# A nanobody against a carboxymuconolactone decarboxylase family protein

The target is a carboxymuconolactone decarboxylase family protein from Xanthobacter oligotrophicus.

Target sequence: MSVQALASSPAQDAGTALTPSERDRYDANYIALFGDVSENAHRRWEVTDRLGRTDLVRLIEDLRIKAIHENSLGIKVQQLVQFGQLVALGKKPAAEHHAQAALKAGATVDELLGVVETAFITGGVPAYSLGIEIIAALEPAPAR

Starting nanobody (VHH) sequence: EVQLVESGGGLVQAGGSLRLSCVASGITISTRFMAWYRQPPGNERDWVATISRDYTNYADSVKGRFTVSRDNAKNTLYLQMNSLEPEDTATYYCWDIGSDIWGQGTLVTVSS

The predicted pose of the binder on its target:
């Protein structure tokens, strides 16, 4: 066993930029939910990699994978809850993505509307109006 | 020790079918976040399909032709591949994403 083999261990890279394998694993979450990588996540990783702050990114992405995919609610309900929280927080681009992910996971437009109505209780008319806007933009015309 | 072992690869004619198996040991896969990836010769690893608890999703290039499933009694993940094309030639890997454990891969060659 050589010094080079020891120097290459994953433990020695913990404080450095995300490895290709780590990027693939964290991308897998976004691909599973949205069918594609997240450009927002890539921008965050690029910035934190450049600034030497990748350790927290690893913890956040690992927690995100566990909280979404190992959640007792199942993917559909978990995405609906996340959509409603983002609507209440006023985070439109993220809320749009999670509305789409909920639909992919089998949610109905009626369920999205129920979530938006619930978000009104927490975030008031601005949250409700945002949620309605998102639903209107995502609702294709299934019947002509 | 957690292990994933793929099998079922081989040579098949275009238009044919194969079923790949990924047998897990040391971990129960029944609800886990798992995926199939493939690496064509000389290329990067590409996503094929994902299974998470009650949800499946597929790359556009395989949608309608490939089906991921699991058999909890056998602790096995499957990839059913139909209507195979030469572009499907690759080493196929199963991946338990939560634990970051990959199988060793099984080679699929689709001839024209």
């Amino acid at each position: 066993m050589s010094v080079q083999a020891l120097a290459s261990s994953p433990a020695q890279d913990a404080g450095t930029a995300l490895t290709p394998s780590e990027r693939d694993r964290y991308d897998a979450n976004y691909i599973a939910l949205f069918g594609d990588v997240s450009e927002n996540a890539h921008r965050r990783w690029e910035v934190t990699d450049r600034l030497g702050r990748t350790d927290l990114v690893r913890l956040i992405e690992d927690l995100r994978i566990k909280a979404i995919h190992e959640n007792s609610l199942g993917i559909k309900v978990q995405q609906l809850v996340q959509f409603g929280q983002l609507v209440a927080l006023g985070k439109k681009p993220a809320a749009e993505h999670h509305a789409q992910a909920a639909l992919k996971a089998g949610a109905t437009v009626d369920e999205l509307l129920g979530v938006v109505e619930t978000a009104f209780i927490t975030g008031g008319v601005p949250a409700y109006s945002l949620g309605i806007e998102i639903i209107a933009a995502l609702e294709p015309a299934p019947a002509r | 020790e957690v292990q994933l072992v793929e099998s079922g690869g081989g040579l098949v004619q275009a238009g044919g079918s194969l079923r790949l198996s990924c047998v897990a040991s040391g971990i129960t896969i029944s609800t886990r976040f798992m995926a199939w990836y493939r690496q064509p010769p000389g290329n990067e690893r590409d996503w094929v399909a994902t299974i998470s608890r009650d949800y499946t999703n597929y790359a556009d290039s395989v949608k309608g032709r490939f089906t991921v499933s699991r058999d909890n009694a056998k602790n096995t993940l499957y990839l059913q591949m139909n209507s195979l094309e030469p572009e499907d030639t690759a080493t196929y890997y199963c991946w338990d994403i939560g634990s970051d454990i990959w199988g060793q891969g099984t080679l699929v060659t689709v001839s024209s």

The site is mostly helical. It includes target D24, R25, A28, N29, I31 and A32, the loop residue G35, and, further along the chain, I65, H69, I75, K104 and A105. Numbering is sequential along each chain and follows no antibody scheme.

All structures and outcomes here are computed predictions about the interface, not measurements.

## The CDR1 and CDR3 loops

Variant 1. Binder F33 rests against target A28, N29, A32, I65 and H69. Binder I97 touches target A28 and hydrogen-bonds through its backbone to target R25. Does swapping F to L at position 33, together with I to F at position 97, improve binding?

Prediction: No, predicted binding is worse. No reliable pose emerges, so there are no new contacts to inspect, and the effects of the two swaps cannot be separated.

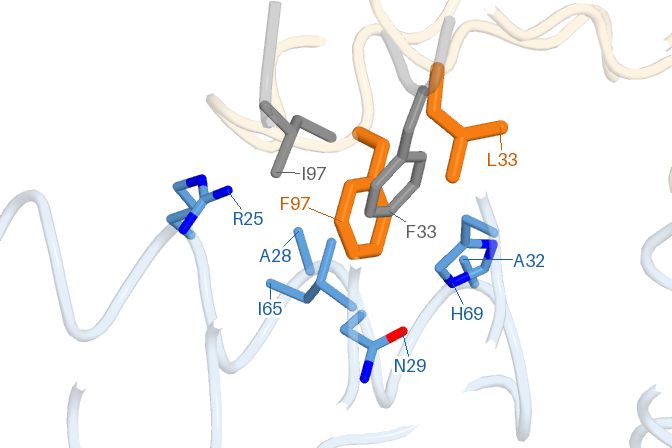
F to L at position 33 and I to F at position 97, with old side chains gray, new ones orange, and target R25, A28, N29, A32, I65 and H69 blue. Dashes in these pictures mark polar contacts in a single prediction; the discussion ignores those that don't recur across predictions.

Variant 2. How does swapping only I to V at position 97, beside target R25 and A28, change affinity?

Prediction: It is expected to raise it, and V97 is carried forward. Valine lies against target R25 and A28, although its backbone hydrogen bond is absent here, as is the bond from binder N57 to target I31. The shorter branched side chain may fit more easily against the helix.

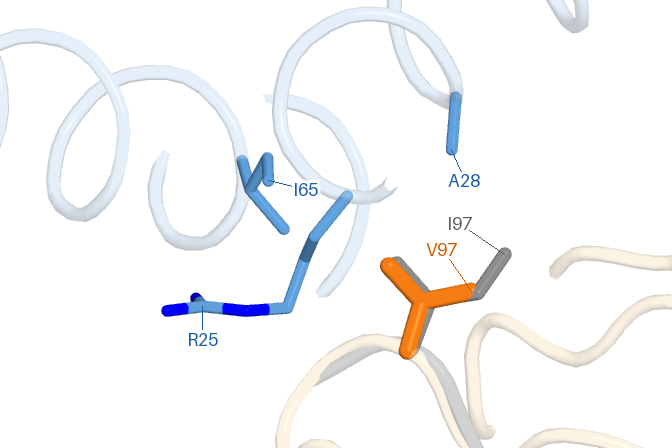
I to V at position 97, with target R25, A28 and I65.

Variant 3. The ring of binder F33 spans target A28, N29, A32, I65 and H69. Is a variant with only F to L at position 33 worse at binding than the best design so far?

Prediction: Yes, it is computed to be far worse, and F33 stays. The binder cannot be placed with confidence. Leucine is hydrophobic too, but probably lacks the reach and flat surface needed to bridge these helices.

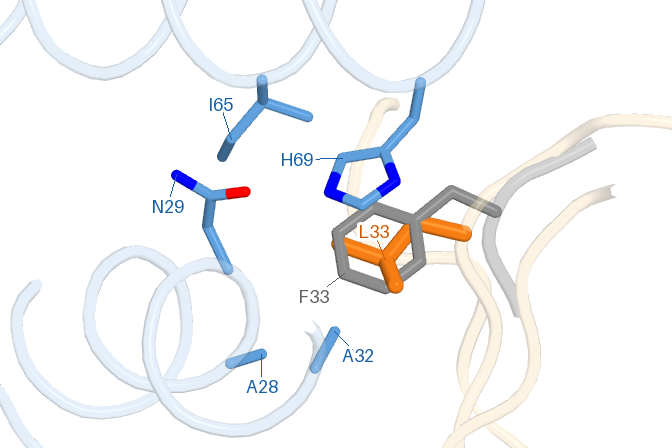
F to L at position 33, with target A28, N29, A32, I65 and H69.

Variant 4. Binder T31 only grazes target H69. Does swapping T to I at position 31 improve binding?

Prediction: No, modelled binding is worse, and the swap is dropped. Isoleucine makes the same marginal contact, while binder R32 gains a salt bridge with target E70. These contacts do not explain the decline.

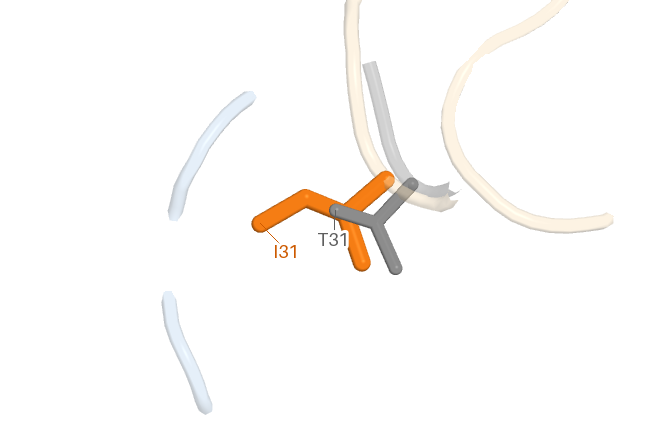
T to I at position 31, with no target residue near enough to draw.

## Around target H69 and N71

Variant 5. Binder S52, in CDR2, hydrogen-bonds to target H69 and sits against H69 and I75. How does swapping S to D at position 52 change affinity?

Prediction: It is expected to lower it sharply, so S52 stays. There is no dependable pose. A charged carboxylate may be hard to accommodate where a small, neutral hydroxyl fits.

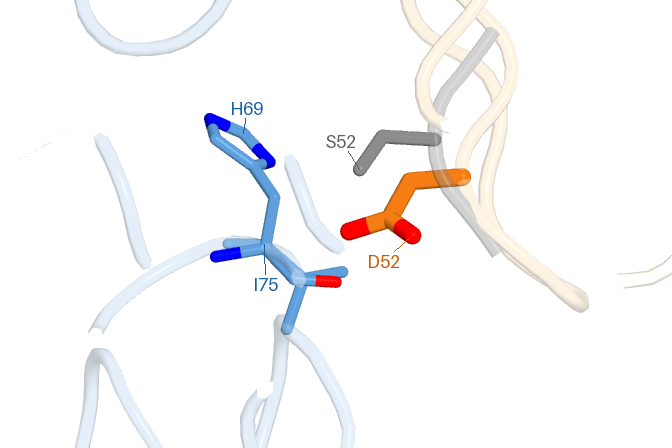
S to D at position 52, with target H69 and I75.

Variant 6. Binder T31 brushes target H69, and binder R32 has no consistent target contact. Is the variant with T to G at position 31 and R to K at position 32 worse at binding than the best design so far?

Prediction: No, predicted binding is better, and both swaps are kept. G31 still only skims target H69 and K32 finds no regular partner, so contacts do not account for the gain. Glycine might let CDR1 settle more comfortably, but neither swap can be credited alone.

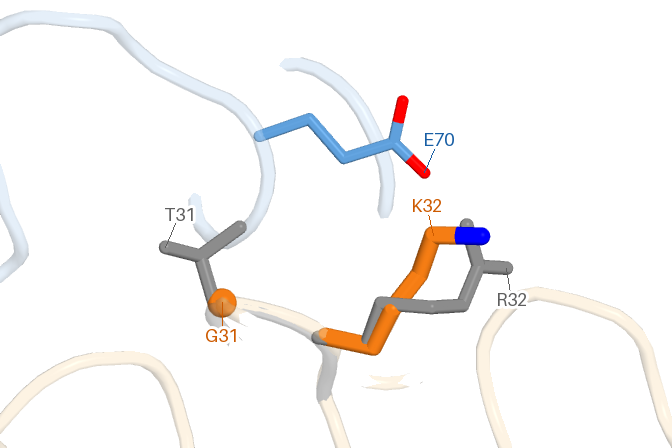
T to G at position 31 and R to K at position 32, with target E70.

Variant 7. Binder R53, in CDR2, hydrogen-bonds to the backbone of target N71. Does swapping R to G at position 53 improve binding?

Prediction: Yes, computed binding improves, and G53 joins the best design so far. Glycine gives up the bond and makes no lasting target contact, which leaves the gain unexplained. Removing a long, charged side chain or freeing the loop backbone may be worth more than that bond.

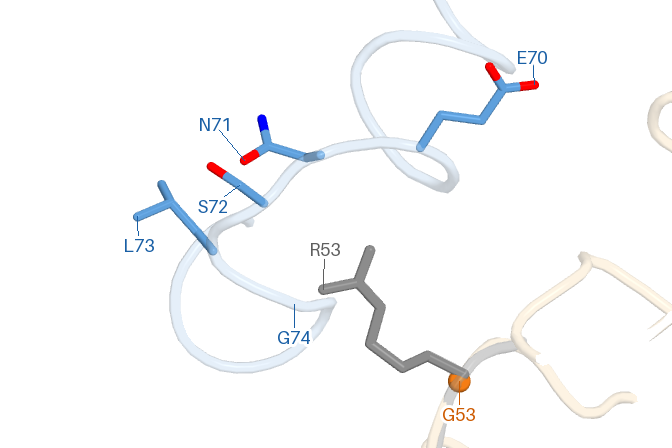
R to G at position 53, with target E70, N71, S72, L73 and G74.

## Around target A32

Variant 8. Binder N57, in CDR2, hydrogen-bonds to the backbone of target A32. How does swapping N to L at position 57 change affinity?

Prediction: Modelled affinity falls, so N57 stays. Leucine touches target A32, but its side chain cannot hydrogen-bond. This stretch of backbone probably prefers a polar partner.

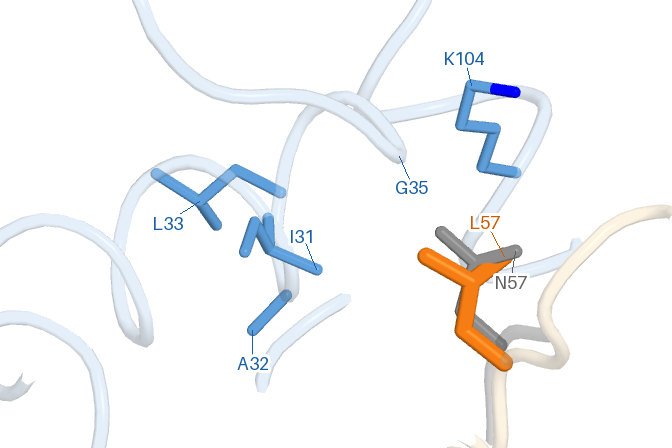
N to L at position 57, with target I31, A32, L33, G35 and K104.

Variant 9. Binder T50 touches target A32. Binder Y55 hydrogen-bonds to that residue's backbone and lies against target A32, I75 and A105. Is the variant with T to P at position 50 and Y to R at position 55 worse at binding than the best design so far?

Prediction: Yes, it is predicted to be far worse, and neither swap is kept. P50 meets target I31 and A32. R55 bonds to the backbone of target K104 and touches A105, but leaves A32 and I75. Binder Y37 and N57 gain contacts, while binder W47 loses target G35 and binder W95 loses target A28. Losing the ring could be responsible, as could proline straining the strand.

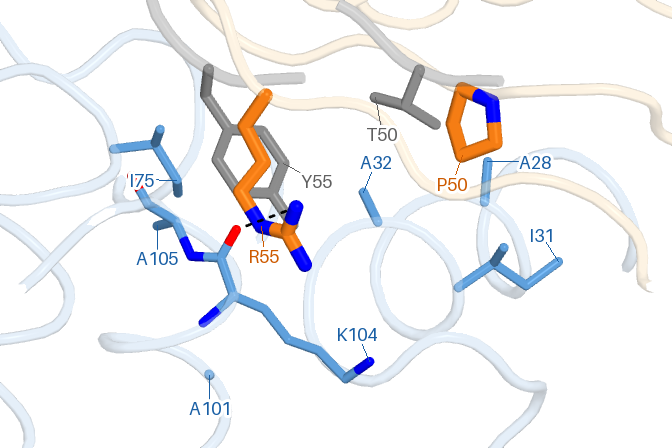
Y to R at position 55 and T to P at position 50, with target residues including I31, A32, I75, K104 and A105.

Variant 10. Binder F33 contacts target A28, N29, A32, I65 and H69, while binder N57 bonds to the backbone of target A32. Does swapping F to L at position 33 and N to M at position 57 improve binding?

Prediction: No, computed binding is far worse, and both swaps are dropped. The leucine keeps only target N29 and H69, and the methionine trades the hydrogen bond for contact with target G35. Binder W47 loses that glycine, though binder V97 gains packing against target R25 and A28. Given variant 3, the missing ring could explain much of the loss, while methionine's share is unknown.

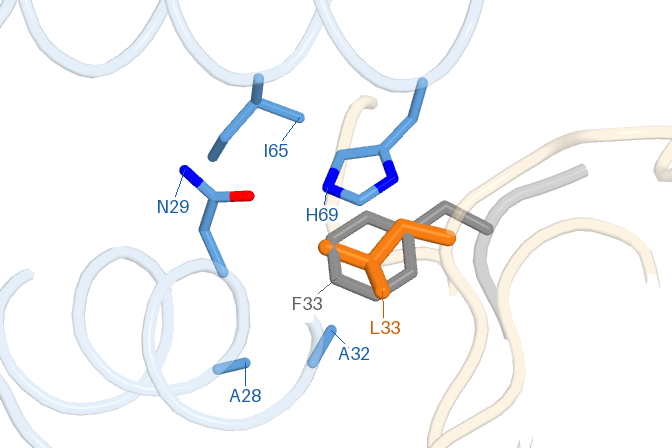
F to L at position 33, with target A28, N29, A32, I65 and H69.

Variant 11. Binder T50 sits against target A32. How does swapping T to L at position 50 change affinity?

Prediction: Predicted affinity drops steeply, and T50 stays. Leucine reaches target I31 as well as A32, and binder N57 gains a bond to the backbone of target I31. However, binder F33 loses target I65. The larger side chain may wedge the surfaces apart.

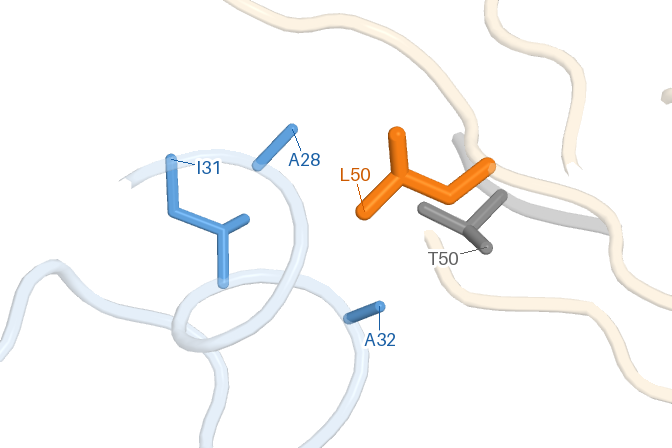
T to L at position 50, with target A28, I31 and A32.

## The flanks near target D24 and I75

Variant 12. Binder W95, in CDR3, covers target D24, R25 and A28. Is the variant with W to Y at position 95 worse at binding than the best design so far?

Prediction: Yes, modelled binding is far worse, so W95 stays. Tyrosine retains only target R25, and binder W47 loses target G35. A single ring seems too small to cover this part of the helix.

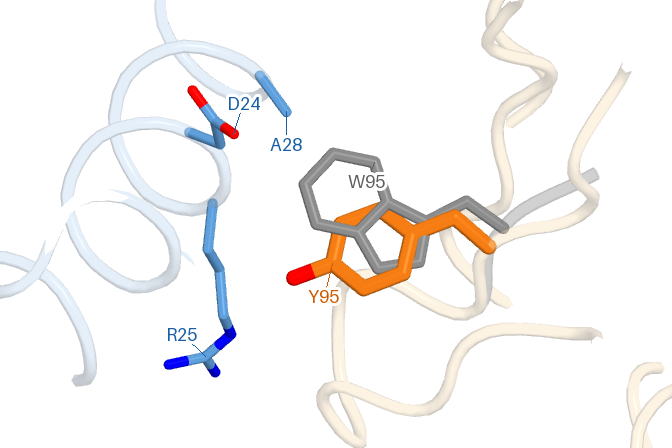
W to Y at position 95, with target D24, R25 and A28.

Variant 13. Binder S52 hydrogen-bonds to target H69. Does swapping S to Q at position 52 improve binding?

Prediction: No, binding is expected to be far worse, and serine stays. No trustworthy pose is found. Neutral glutamine and charged aspartate both fare badly, which suggests that space is limited whatever the charge.

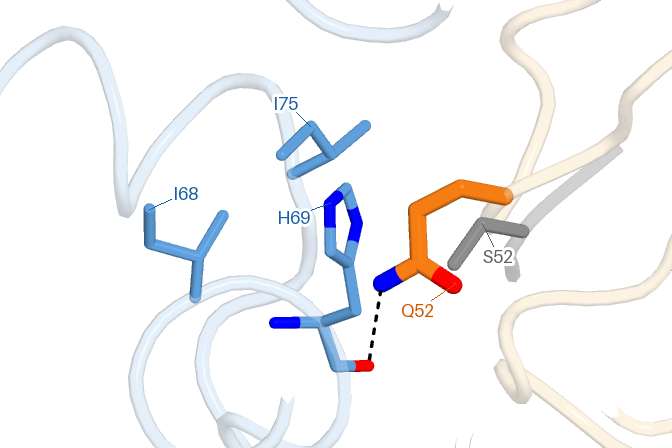
S to Q at position 52, with target I68, H69 and I75.

Variant 14. How does swapping W to F at position 95, where tryptophan lies across target D24, R25 and A28, change affinity?

Prediction: Computed affinity falls greatly, and the swap is dropped. Phenylalanine holds only target R25. Binder Y37 picks up target D24, and binder N57 shifts its bond from target A32 to I31. Binder W47 and Y55 lose target G35 and I75, respectively. As with tyrosine, the likely problem is losing tryptophan's broad double ring.

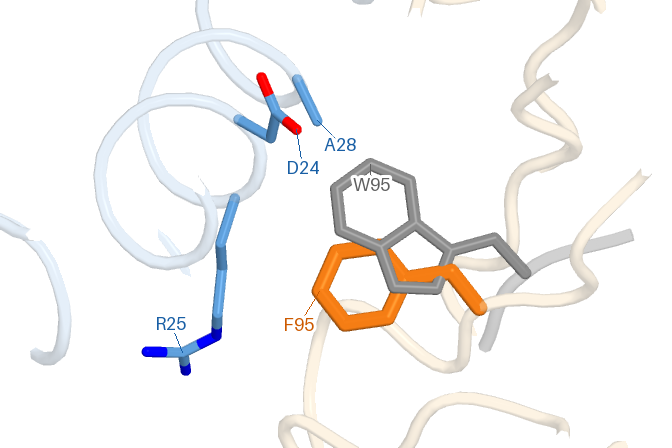
W to F at position 95, with target D24, R25 and A28.

Variant 15. Binder Y55 bonds to the backbone of target A32 and nestles against A32, I75 and A105. Is the variant with Y to Q at position 55 worse at binding than the best design so far?

Prediction: Yes, it is predicted to be far worse, and Y55 stays. Glutamine bonds to the backbone of target K104 and touches K104 and A105, leaving A32 and I75. Binder N57 gains hydrogen bonds, but binder W47, T50 and W95 lose target G35, A32 and A28, respectively. New polar contacts apparently cannot replace tyrosine's combination of ring and hydroxyl.

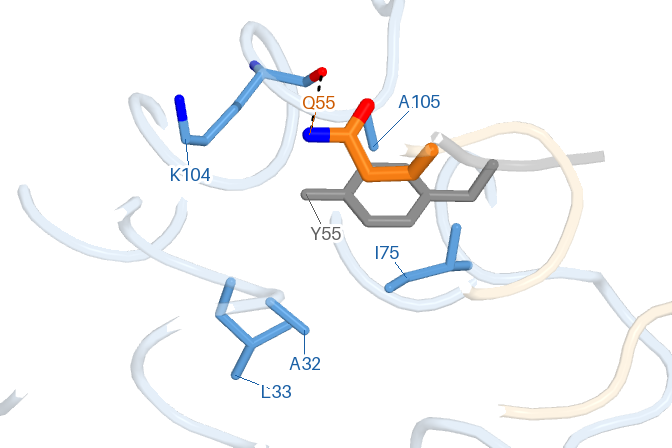
Y to Q at position 55, with target A32, L33, I75, K104 and A105.

## The whole interface

The best design overall is variant 7, carrying T to G at position 31, R to K at position 32, R to G at position 53 and I to V at position 97. Its predicted binding is far better than the starting design's, and its interface is modelled with confidence.

Final sequence: EVQLVESGGGLVQAGGSLRLSCVASGITISGKFMAWYRQPPGNERDWVATISGDYTNYADSVKGRFTVSRDNAKNTLYLQMNSLEPEDTATYYCWDVGSDIWGQGTLVTVSS

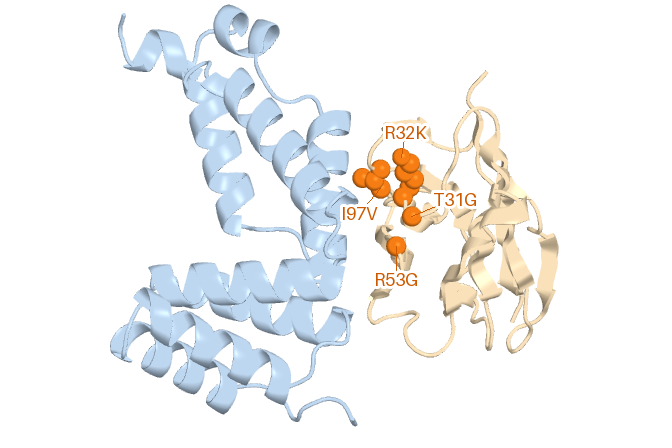
The final complex, with the target pale blue, the binder pale orange and side chains that differ from the start as orange spheres.

The predictions favor an interface carried by aromatic binder residues: F33 bridging target A28, N29 and A32 to I65 and H69, W95 covering target D24, R25 and A28, and Y55 linking target A32 to I75 and A105. Around them, they favor compact polar side chains, with binder T50 against target A32, binder S52 bonding to target H69, and binder N57 bonding to the backbone of target A32. Binder W47 and D100 also touch the target, but no variant tests them.

The predicted gains come with smaller side chains beside this core: valine at binder position 97, whose backbone bonds to target R25 in the final model, glycine at 53, and the G31 and K32 pair. The predictions argue against shrinking or removing the aromatic rings, enlarging binder positions 50 or 52, and putting bulky hydrophobic residues at 31 or 57, even when such swaps bring new contacts.